# A minibinder against D,D-heptose 1,7-bisphosphate phosphatase

The target is D,D-heptose 1,7-bisphosphate phosphatase from Nitrospirota.

Target sequence: MEGYTIFLDRDGTLNPDPGYIKSPDQFELFPGVAEALARLKLAGARLILITNQSGIARGLLSRHNLEAIHKKLRHLLSQAGATLDGIYFCPHHPDDGCRCRKPNRGMIDQAVQERGVDLGRSYVIGDHLRDIGLAKRVGARSVLVTTGVTRWQELEGLTDTHLIPDRVEASLTKAVDWLLSDVNRGALSRPE

Starting binder: MSKDDLSFEAKSSDEFREYLVEKVKEILEMNNADLMEALLLFAVWYSLKYGDAKLKRQKNIVKEIYEKFEKNPDSKKEDFEDLIEELKK

Predicted complex (target, then binder):
Amino acid sequence: MEGYTIFLDRDGTLNPDPGYIKSPDQFELFPGVAEALARLKLAGARLILITNQSGIARGLLSRHNLEAIHKKLRHLLSQAGATLDGIYFCPHHPDDGCRCRKPNRGMIDQAVQERGVDLGRSYVIGDHLRDIGLAKRVGARSVLVTTGVTRWQELEGLTDTHLIPDRVEASLTKAVDWLLSDVNRGALSRPE
Amino acid sequence: MSKDDLSFEAKSSDEFREYLVEKVKEILEMNNADLMEALLLFAVWYSLKYGDAKLKRQKNIVKEIYEKFEKNPDSKKEDFEDLIEELKK
Repeated sequence: MEGYTIFLDRDGTLNPDPGYIKSPDQFELFPGVAEALARLKLAGARLILITNQSGIARGLLSRHNLEAIHKKLRHLLSQAGATLDGIYFCPHHPDDGCRCRKPNRGMIDQAVQERGVDLGRSYVIGDHLRDIGLAKRVGARSVLVTTGVTRWQELEGLTDTHLIPDRVEASLTKAVDWLLSDVNRGALSRPE
Repeated sequence: MSKDDLSFEAKSSDEFREYLVEKVKEILEMNNADLMEALLLFAVWYSLKYGDAKLKRQKNIVKEIYEKFEKNPDSKKEDFEDLIEELKK
């Protein structure tokens, strides 16, 4: 997966989503997540976290709390040999009209600017249709995981075929299985 | 059976039907509403992705099974035999 970037949602994808996680004590990974991300790193992928954190604008947690949560996240990943190449978050209220809150592309645009990301070799993995919409806006491929908040009614009610995920998988581990297989199919050279 | 066992590679509508019949039976035996909802979400996605009328029918039957199971948490697998038979068609 050299030259590929995986944009990762946090809540509902890497960890259970109980609403607002306010401290490291409330943060734990789903089983197998750290190992799955380690497999992507071993394959040469770049891993970038992108997360909406409106709890900051709502006064439910501080930036310091968020930094502490993400320090624990990096520690838990490191125990399996995984690392994050970037962490981006949106601290704004949904009503603030910012450019960074998903499905707006501002966090991904910043990652492109700072790290030279190839969006044509990129995936967005998340648990919400806003993650799928973000993938479509930037021209990345999309994986919806069923470990989060999206209900079947939201998919059934879609009128915009561009919001249909490229894949649906039961977990991040299964999403990584598919990603590694999908990249290998697309990366095979054709004889001339 | 876990949610991880619900992954399916795209092949044909007949293979998807057989997959759905197998998984519906397994989940009903386990009496696991969360797994049935996960299967329904997967079936909805699959029918949207491939746009086949047969897949839409299969998804609608799984939807009916899920809604019956959710509405009647004391229901037993025997209460679904007619719907399973419809799914096999």

All structures and binding effects here are computed, and none has been tested experimentally.

## Binder helices 2 and 3

Round 1 makes the replacements p.Ala33Gly in helix 2 and p.Ile61Val in helix 3, where neither original residue steadily touches the target. Computed binding drops sharply, and no reliable pose emerges. Smaller side chains and a flexible glycine may weaken the binder's own fold.

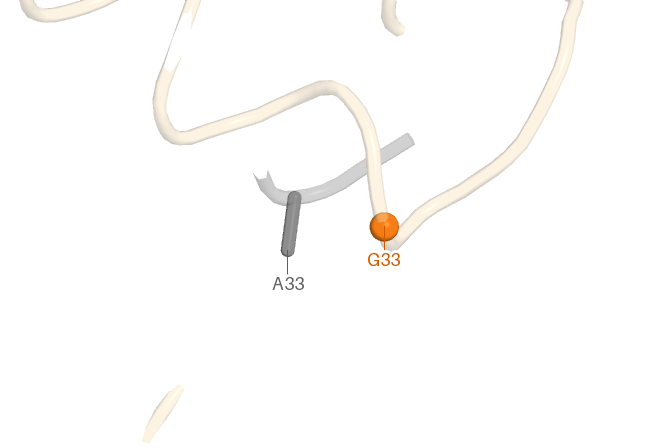
The p.Ala33Gly variant overlaid on the earlier pose, with no target residue near enough to draw; close-ups show old side chains gray, new ones orange and target residues blue. In every panel, a dashed line is a polar contact in that particular model; the text follows the consensus of the predictions, so the two can differ.

Round 2 pairs p.Glu37His with p.Lys49His. Glu37 forms a salt bridge with target Arg151 and rests against Trp152, while Lys49 grazes the target's Ile164–Asp166 loop. The pair is predicted to be neutral, so the start remains the working design. His37 hydrogen-bonds to Arg151 and the Trp152 backbone, perhaps making up for the salt bridge.

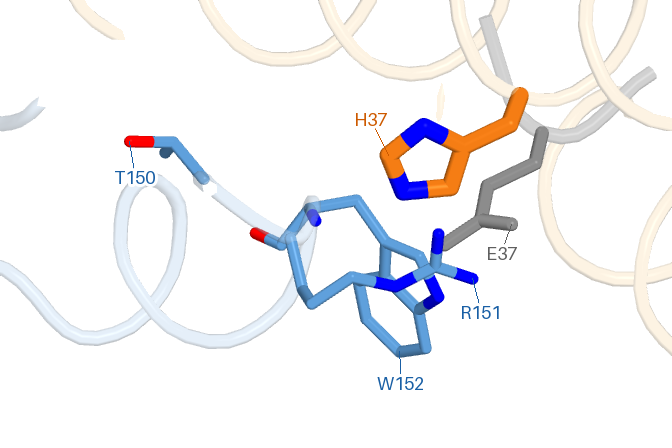
p.Glu37His beside target Thr150, Arg151 and Trp152.

## The binder's N-terminal loop

In round 3, p.Lys3Ile changes a loop residue that brushes target Thr146 and Ala170, and p.Met36Leu a helix 2 residue with no lasting target contact. Computed binding goes up, and this becomes the working design. Neither new side chain adds contacts, but binder Ser7 now hydrogen-bonds to the target's Ala170 backbone and touches Lys174, while binder Glu9 hydrogen-bonds to Trp178. The loop may be settling indirectly.

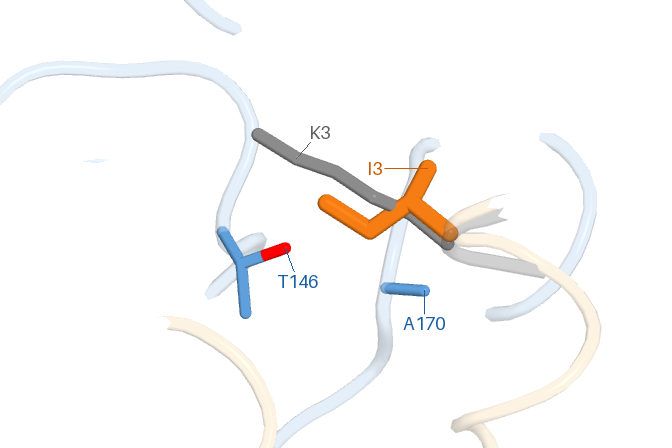
p.Lys3Ile near target Thr146 and Ala170.

Round 4 tries p.Asp4Val and p.Ser7His. Asp4 hydrogen-bonds to target Ser171, Ser7 to Glu169 and the Ala170 backbone, and both lean on Lys174. The variant comes out far behind in the prediction. Val4 gains a backbone hydrogen bond to Lys174 and His7 keeps Glu169, but the bonds to Ser171 and Ala170 disappear, suggesting that short polar side chains fit better here.

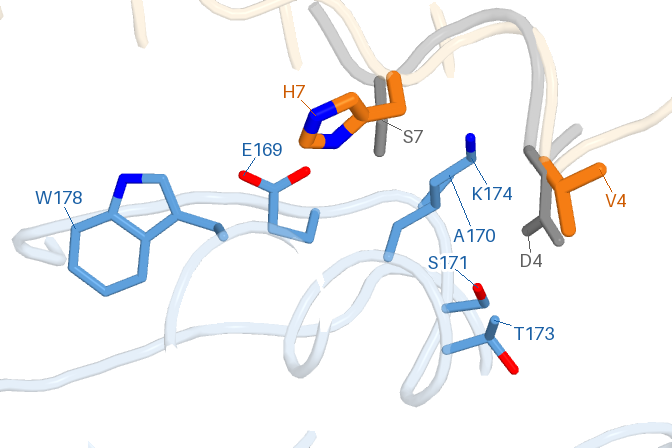
p.Asp4Val and p.Ser7His with target Glu169, Ala170, Ser171 and Lys174.

## The face around target Trp152

Round 5 combines p.Val44Leu and p.Lys63Tyr. Val44 sits against target Trp152, Leu155 and Glu156; Lys63 lies on Trp152 and pairs with Glu156. The change is predicted to be strongly deleterious. Leu44 keeps the same partners, Tyr63 retains only Trp152, and binder Glu9 loses its bond to Trp178. Extra bulk may disturb the fit, though the contacts do not establish this.

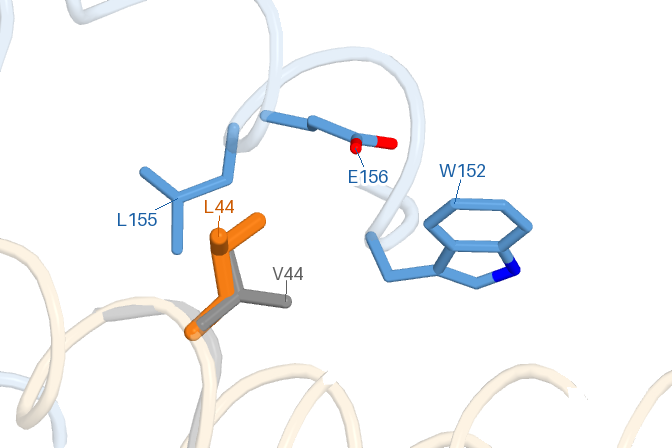
p.Val44Leu against target Trp152, Leu155 and Glu156.

Round 6 introduces p.Ala38Thr and p.Tyr66Phe. Ala38 has no regular target partner, and Tyr66 only skims target Arg151 and Trp152. The pair is predicted to stabilize the complex and is carried forward. Thr38 reaches target Thr146, plausibly filling a small gap, while Phe66 remains marginal beside Trp152. Neither is tested alone.

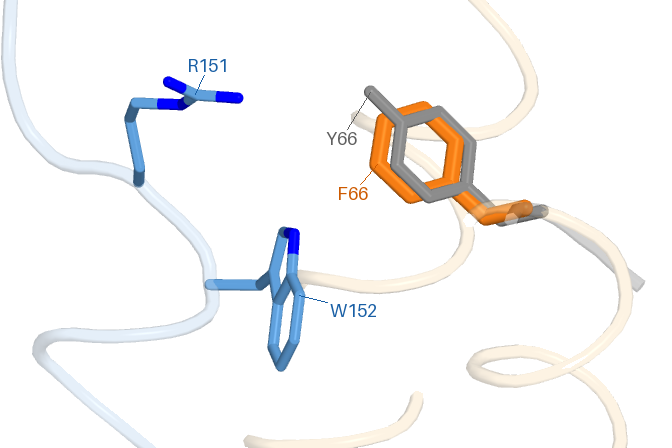
p.Tyr66Phe near target Arg151 and Trp152.

Round 7 brings p.Leu41Val and p.Trp45Asp to helix 2. Leu41 contacts target Thr146, Trp152 and Leu155; Trp45 covers Arg167 and Val168 and hydrogen-bonds to the Pro165 backbone. Computed binding falls steeply. Val41 misses Leu155, and Asp45 retains only Val168. Binder Lys49 gains backbone bonds to target Pro165 and Asp166, but these probably cannot offset the lost hydrophobic cover.

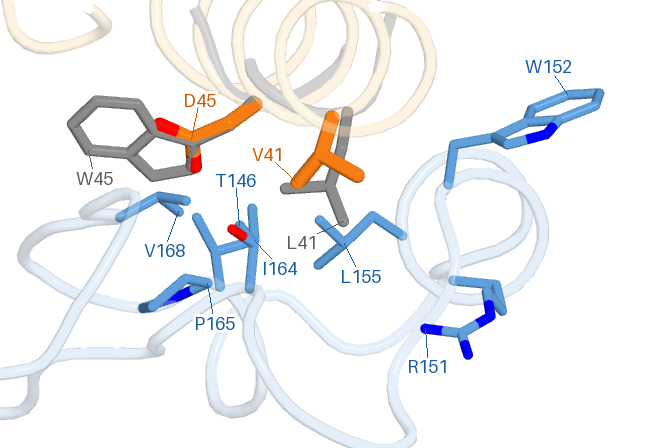
p.Leu41Val and p.Trp45Asp among target Thr146, Trp152, Leu155, Pro165 and Val168.

## Contacts around the target's Arg167–Glu169 strand

Round 8 tests p.Glu9Gln and p.Glu70Arg. Glu9 hydrogen-bonds to target Trp178 and forms a salt bridge with Arg185, whereas Glu70, in helix 3, hardly reaches Arg151. Computed binding is essentially unchanged, and the working design stays. Gln9 rests on Trp178 and Arg70 finds no stable partner, so the Arg185 bridge appears dispensable.

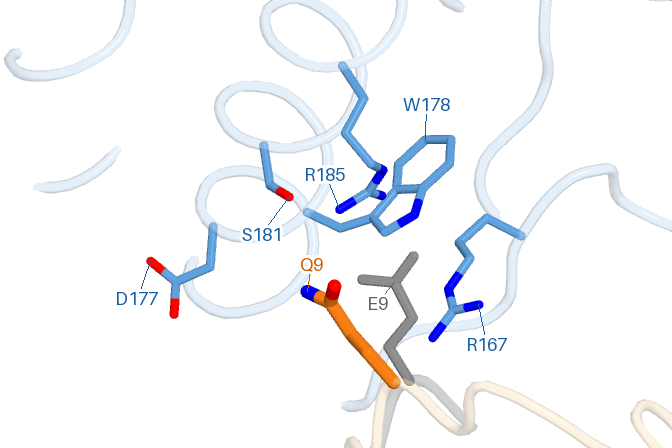
p.Glu9Gln beside target Trp178 and Arg185.

Round 9 makes p.Leu41Ile and p.Tyr46Phe. Leu41 spans target Thr146, Trp152 and Leu155, and Tyr46 hydrogen-bonds to Arg167. The pair is predicted to destabilize the complex. Phe46 lacks the bonding hydroxyl, and Ile41, like valine, misses Leu155. Binder Phe42, Val44 and Leu48 also lose contacts, so branching near the backbone at position 41 may fit poorly.

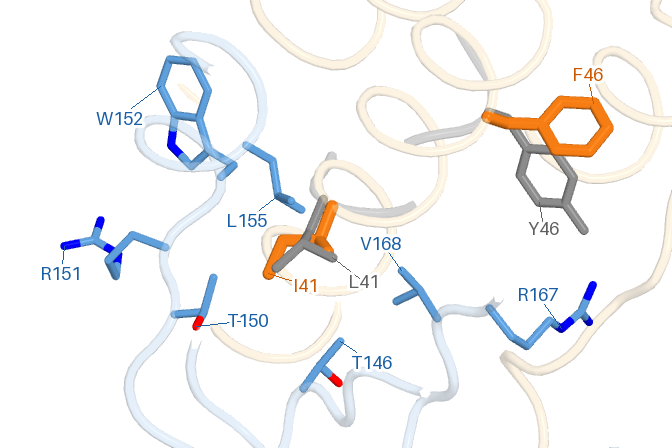
p.Leu41Ile and p.Tyr46Phe with target Thr146, Trp152, Leu155 and Arg167.

In round 10, p.Ser7Arg accompanies p.Phe42Tyr. Ser7 bonds to target Glu169 and Ala170, while Phe42 nestles among Thr146, Val168, Glu169 and Ala170. The prediction puts this variant far behind. Arg7 forms a salt bridge with Glu169 but gives up the Ala170 backbone, which Tyr42 now bonds to while leaving Thr146. The new polar contacts seem a poor exchange for the original fit.

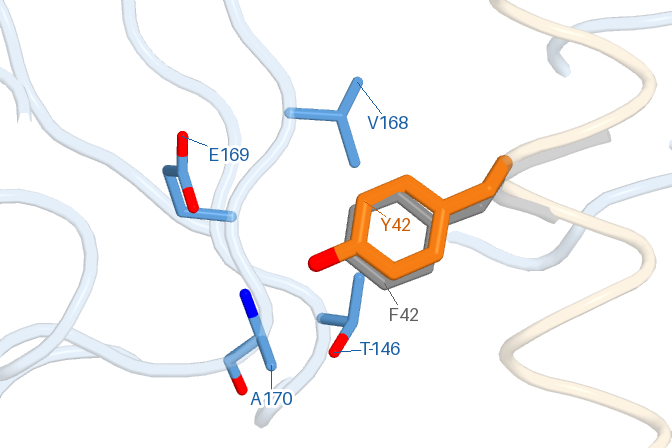
p.Phe42Tyr among target Thr146, Val168, Glu169 and Ala170.

Round 11 applies p.Ser7Trp and p.Glu9Ile, replacing the loop's links to target Glu169, Ala170 and Lys174, and to Trp178 and Arg185, respectively. The predicted effect is severely deleterious. The pose shifts: Trp7 lands on target Val168, Ile9 just brushes Arg167, and binder Asp4 releases Ser171 and Lys174. Hydrophobic bulk apparently cannot substitute for the loop's polar anchoring.

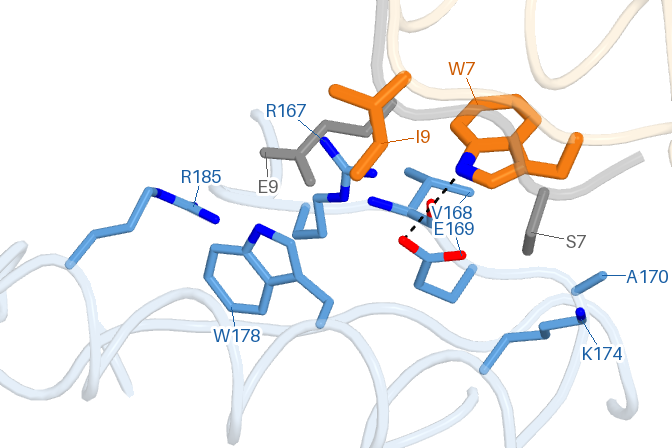
p.Ser7Trp and p.Glu9Ile near target Arg167, Val168, Glu169 and Trp178.

Round 12 revisits those positions, and the same target partners, with p.Ser7Asp and p.Glu9Lys. Computed binding goes down. Asp7 forms a salt bridge with target Lys174 but loses serine's hydrogen bonds and sits near the like-charged Glu169. Lys9 holds no steady contact, possibly because target Arg185 repels it.

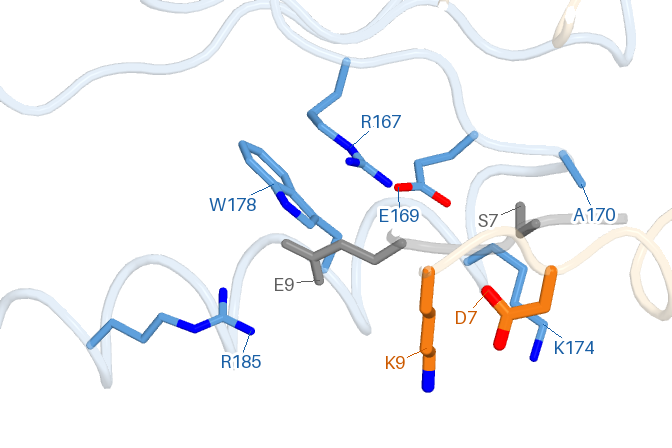
p.Ser7Asp and p.Glu9Lys with target Glu169, Lys174, Trp178 and Arg185.

Round 13 joins p.Glu37Tyr, at the contact with target Arg151 and Trp152, to p.Phe42Gln, at the patch spanning Thr146 and Val168–Ala170. Together they are predicted to destabilize the complex greatly. Tyr37 keeps Trp152 and bonds to the target's Thr150 backbone, but Gln42 disengages and neighboring contacts loosen. Since histidine was tolerated at 37, losing the phenyl ring is the likelier cause, though unproven.

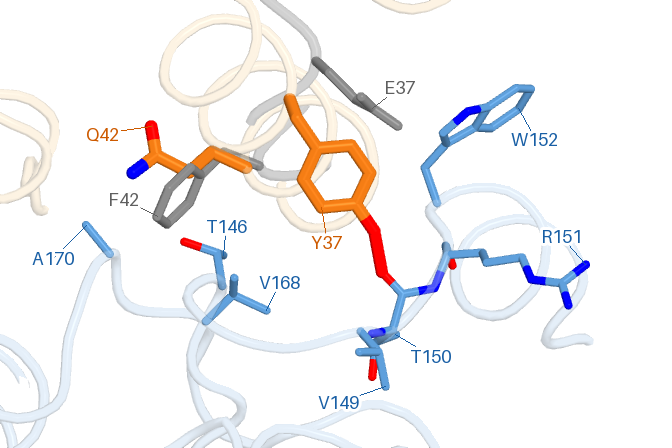
p.Glu37Tyr and p.Phe42Gln near target Thr146, Thr150, Arg151, Trp152 and Val168.

Round 14 couples p.Ser7His with p.Phe8Asp. Ser7 engages target Glu169, Ala170 and Lys174, while Phe8 lightly touches Arg167. Computed binding is much weaker. His7 only grazes Lys174, Asp8 gains nothing with Arg167, and binder Glu9 loses its bridge to Arg185. Again, the loop probably suffers without serine's hydrogen bonds.

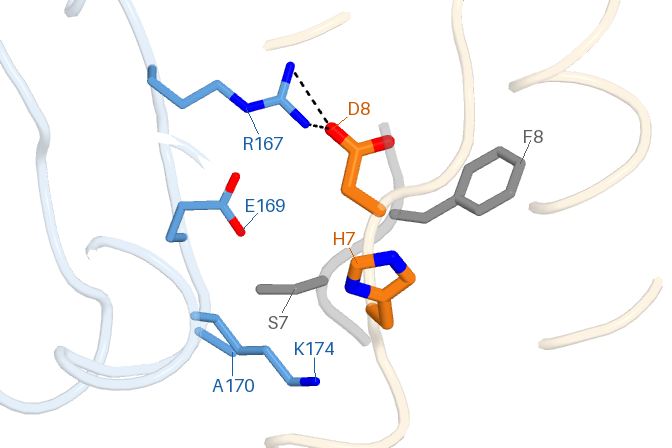
p.Ser7His and p.Phe8Asp beside target Arg167, Glu169, Ala170 and Lys174.

## Helix 3 beside target Glu156

Round 15 makes p.Lys63Thr and the reversion p.Phe66Tyr. Lys63 touches target Trp152 and pairs with Glu156, while Phe66 skims Trp152. The prediction is neutral, leaving the working design in place. Thr63 keeps Trp152 without the salt bridge, and Tyr66 stays peripheral. That bridge therefore seems an unlikely explanation for round 5, and Thr38 the more plausible contributor in round 6.

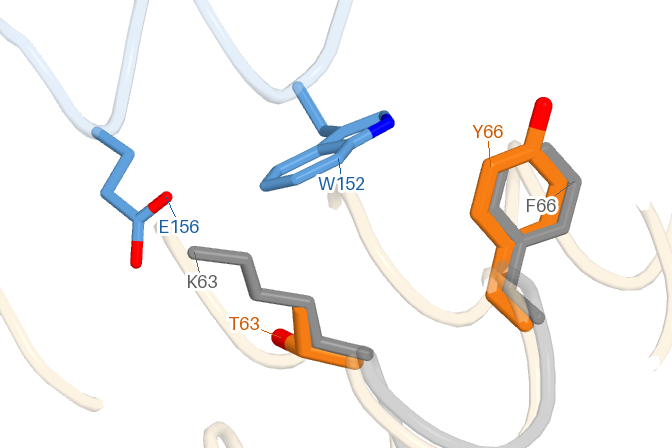
p.Lys63Thr and p.Phe66Tyr near target Trp152 and Glu156.

## What the target favors

The best design, from round 6, carries p.Lys3Ile, p.Met36Leu, p.Ala38Thr and p.Tyr66Phe. It comes out far ahead of the start in the prediction, with a confidently modeled interface.

Final binder: MSIDDLSFEAKSSDEFREYLVEKVKEILEMNNADLLETLLLFAVWYSLKYGDAKLKRQKNIVKEIFEKFEKNPDSKKEDFEDLIEELKK

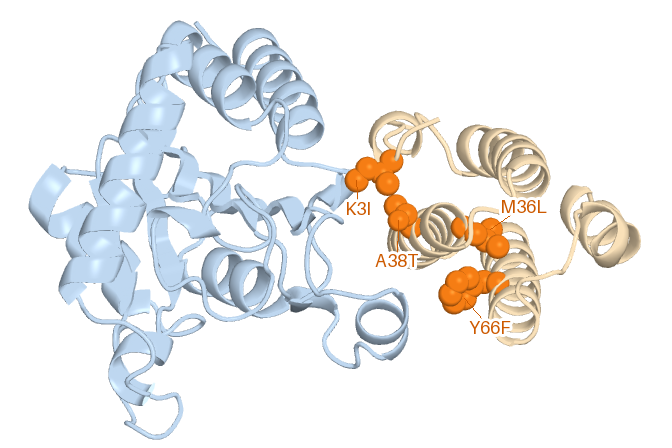
The final complex, with the target pale blue, the binder pale orange and side chains differing from the start as orange spheres.

The predictions favor a closely fitted, largely hydrophobic helix 2. Binder Leu40, Leu41, Val44 and Leu48 cover the target's Trp152–Leu155 patch, Thr38 and Phe42 meet Thr146, and Phe42 and Trp45 lie against Val168, with Tyr46 bonding to Arg167. In the loop, they favor short polar residues: Asp4 for target Ser171, and Ser7 for Glu169 and the Ala170 backbone. Binder positions 9, 37 and 63 tolerate some polar substitutes without their salt bridges.

Because replacements came in pairs, individual effects remain inferences. Still, the predictions argue against bulk or charge at binder position 7, valine or isoleucine at 41, added polarity at 42 or 45, enlarging 44 and 63 together, and trimming 33 and 61 together.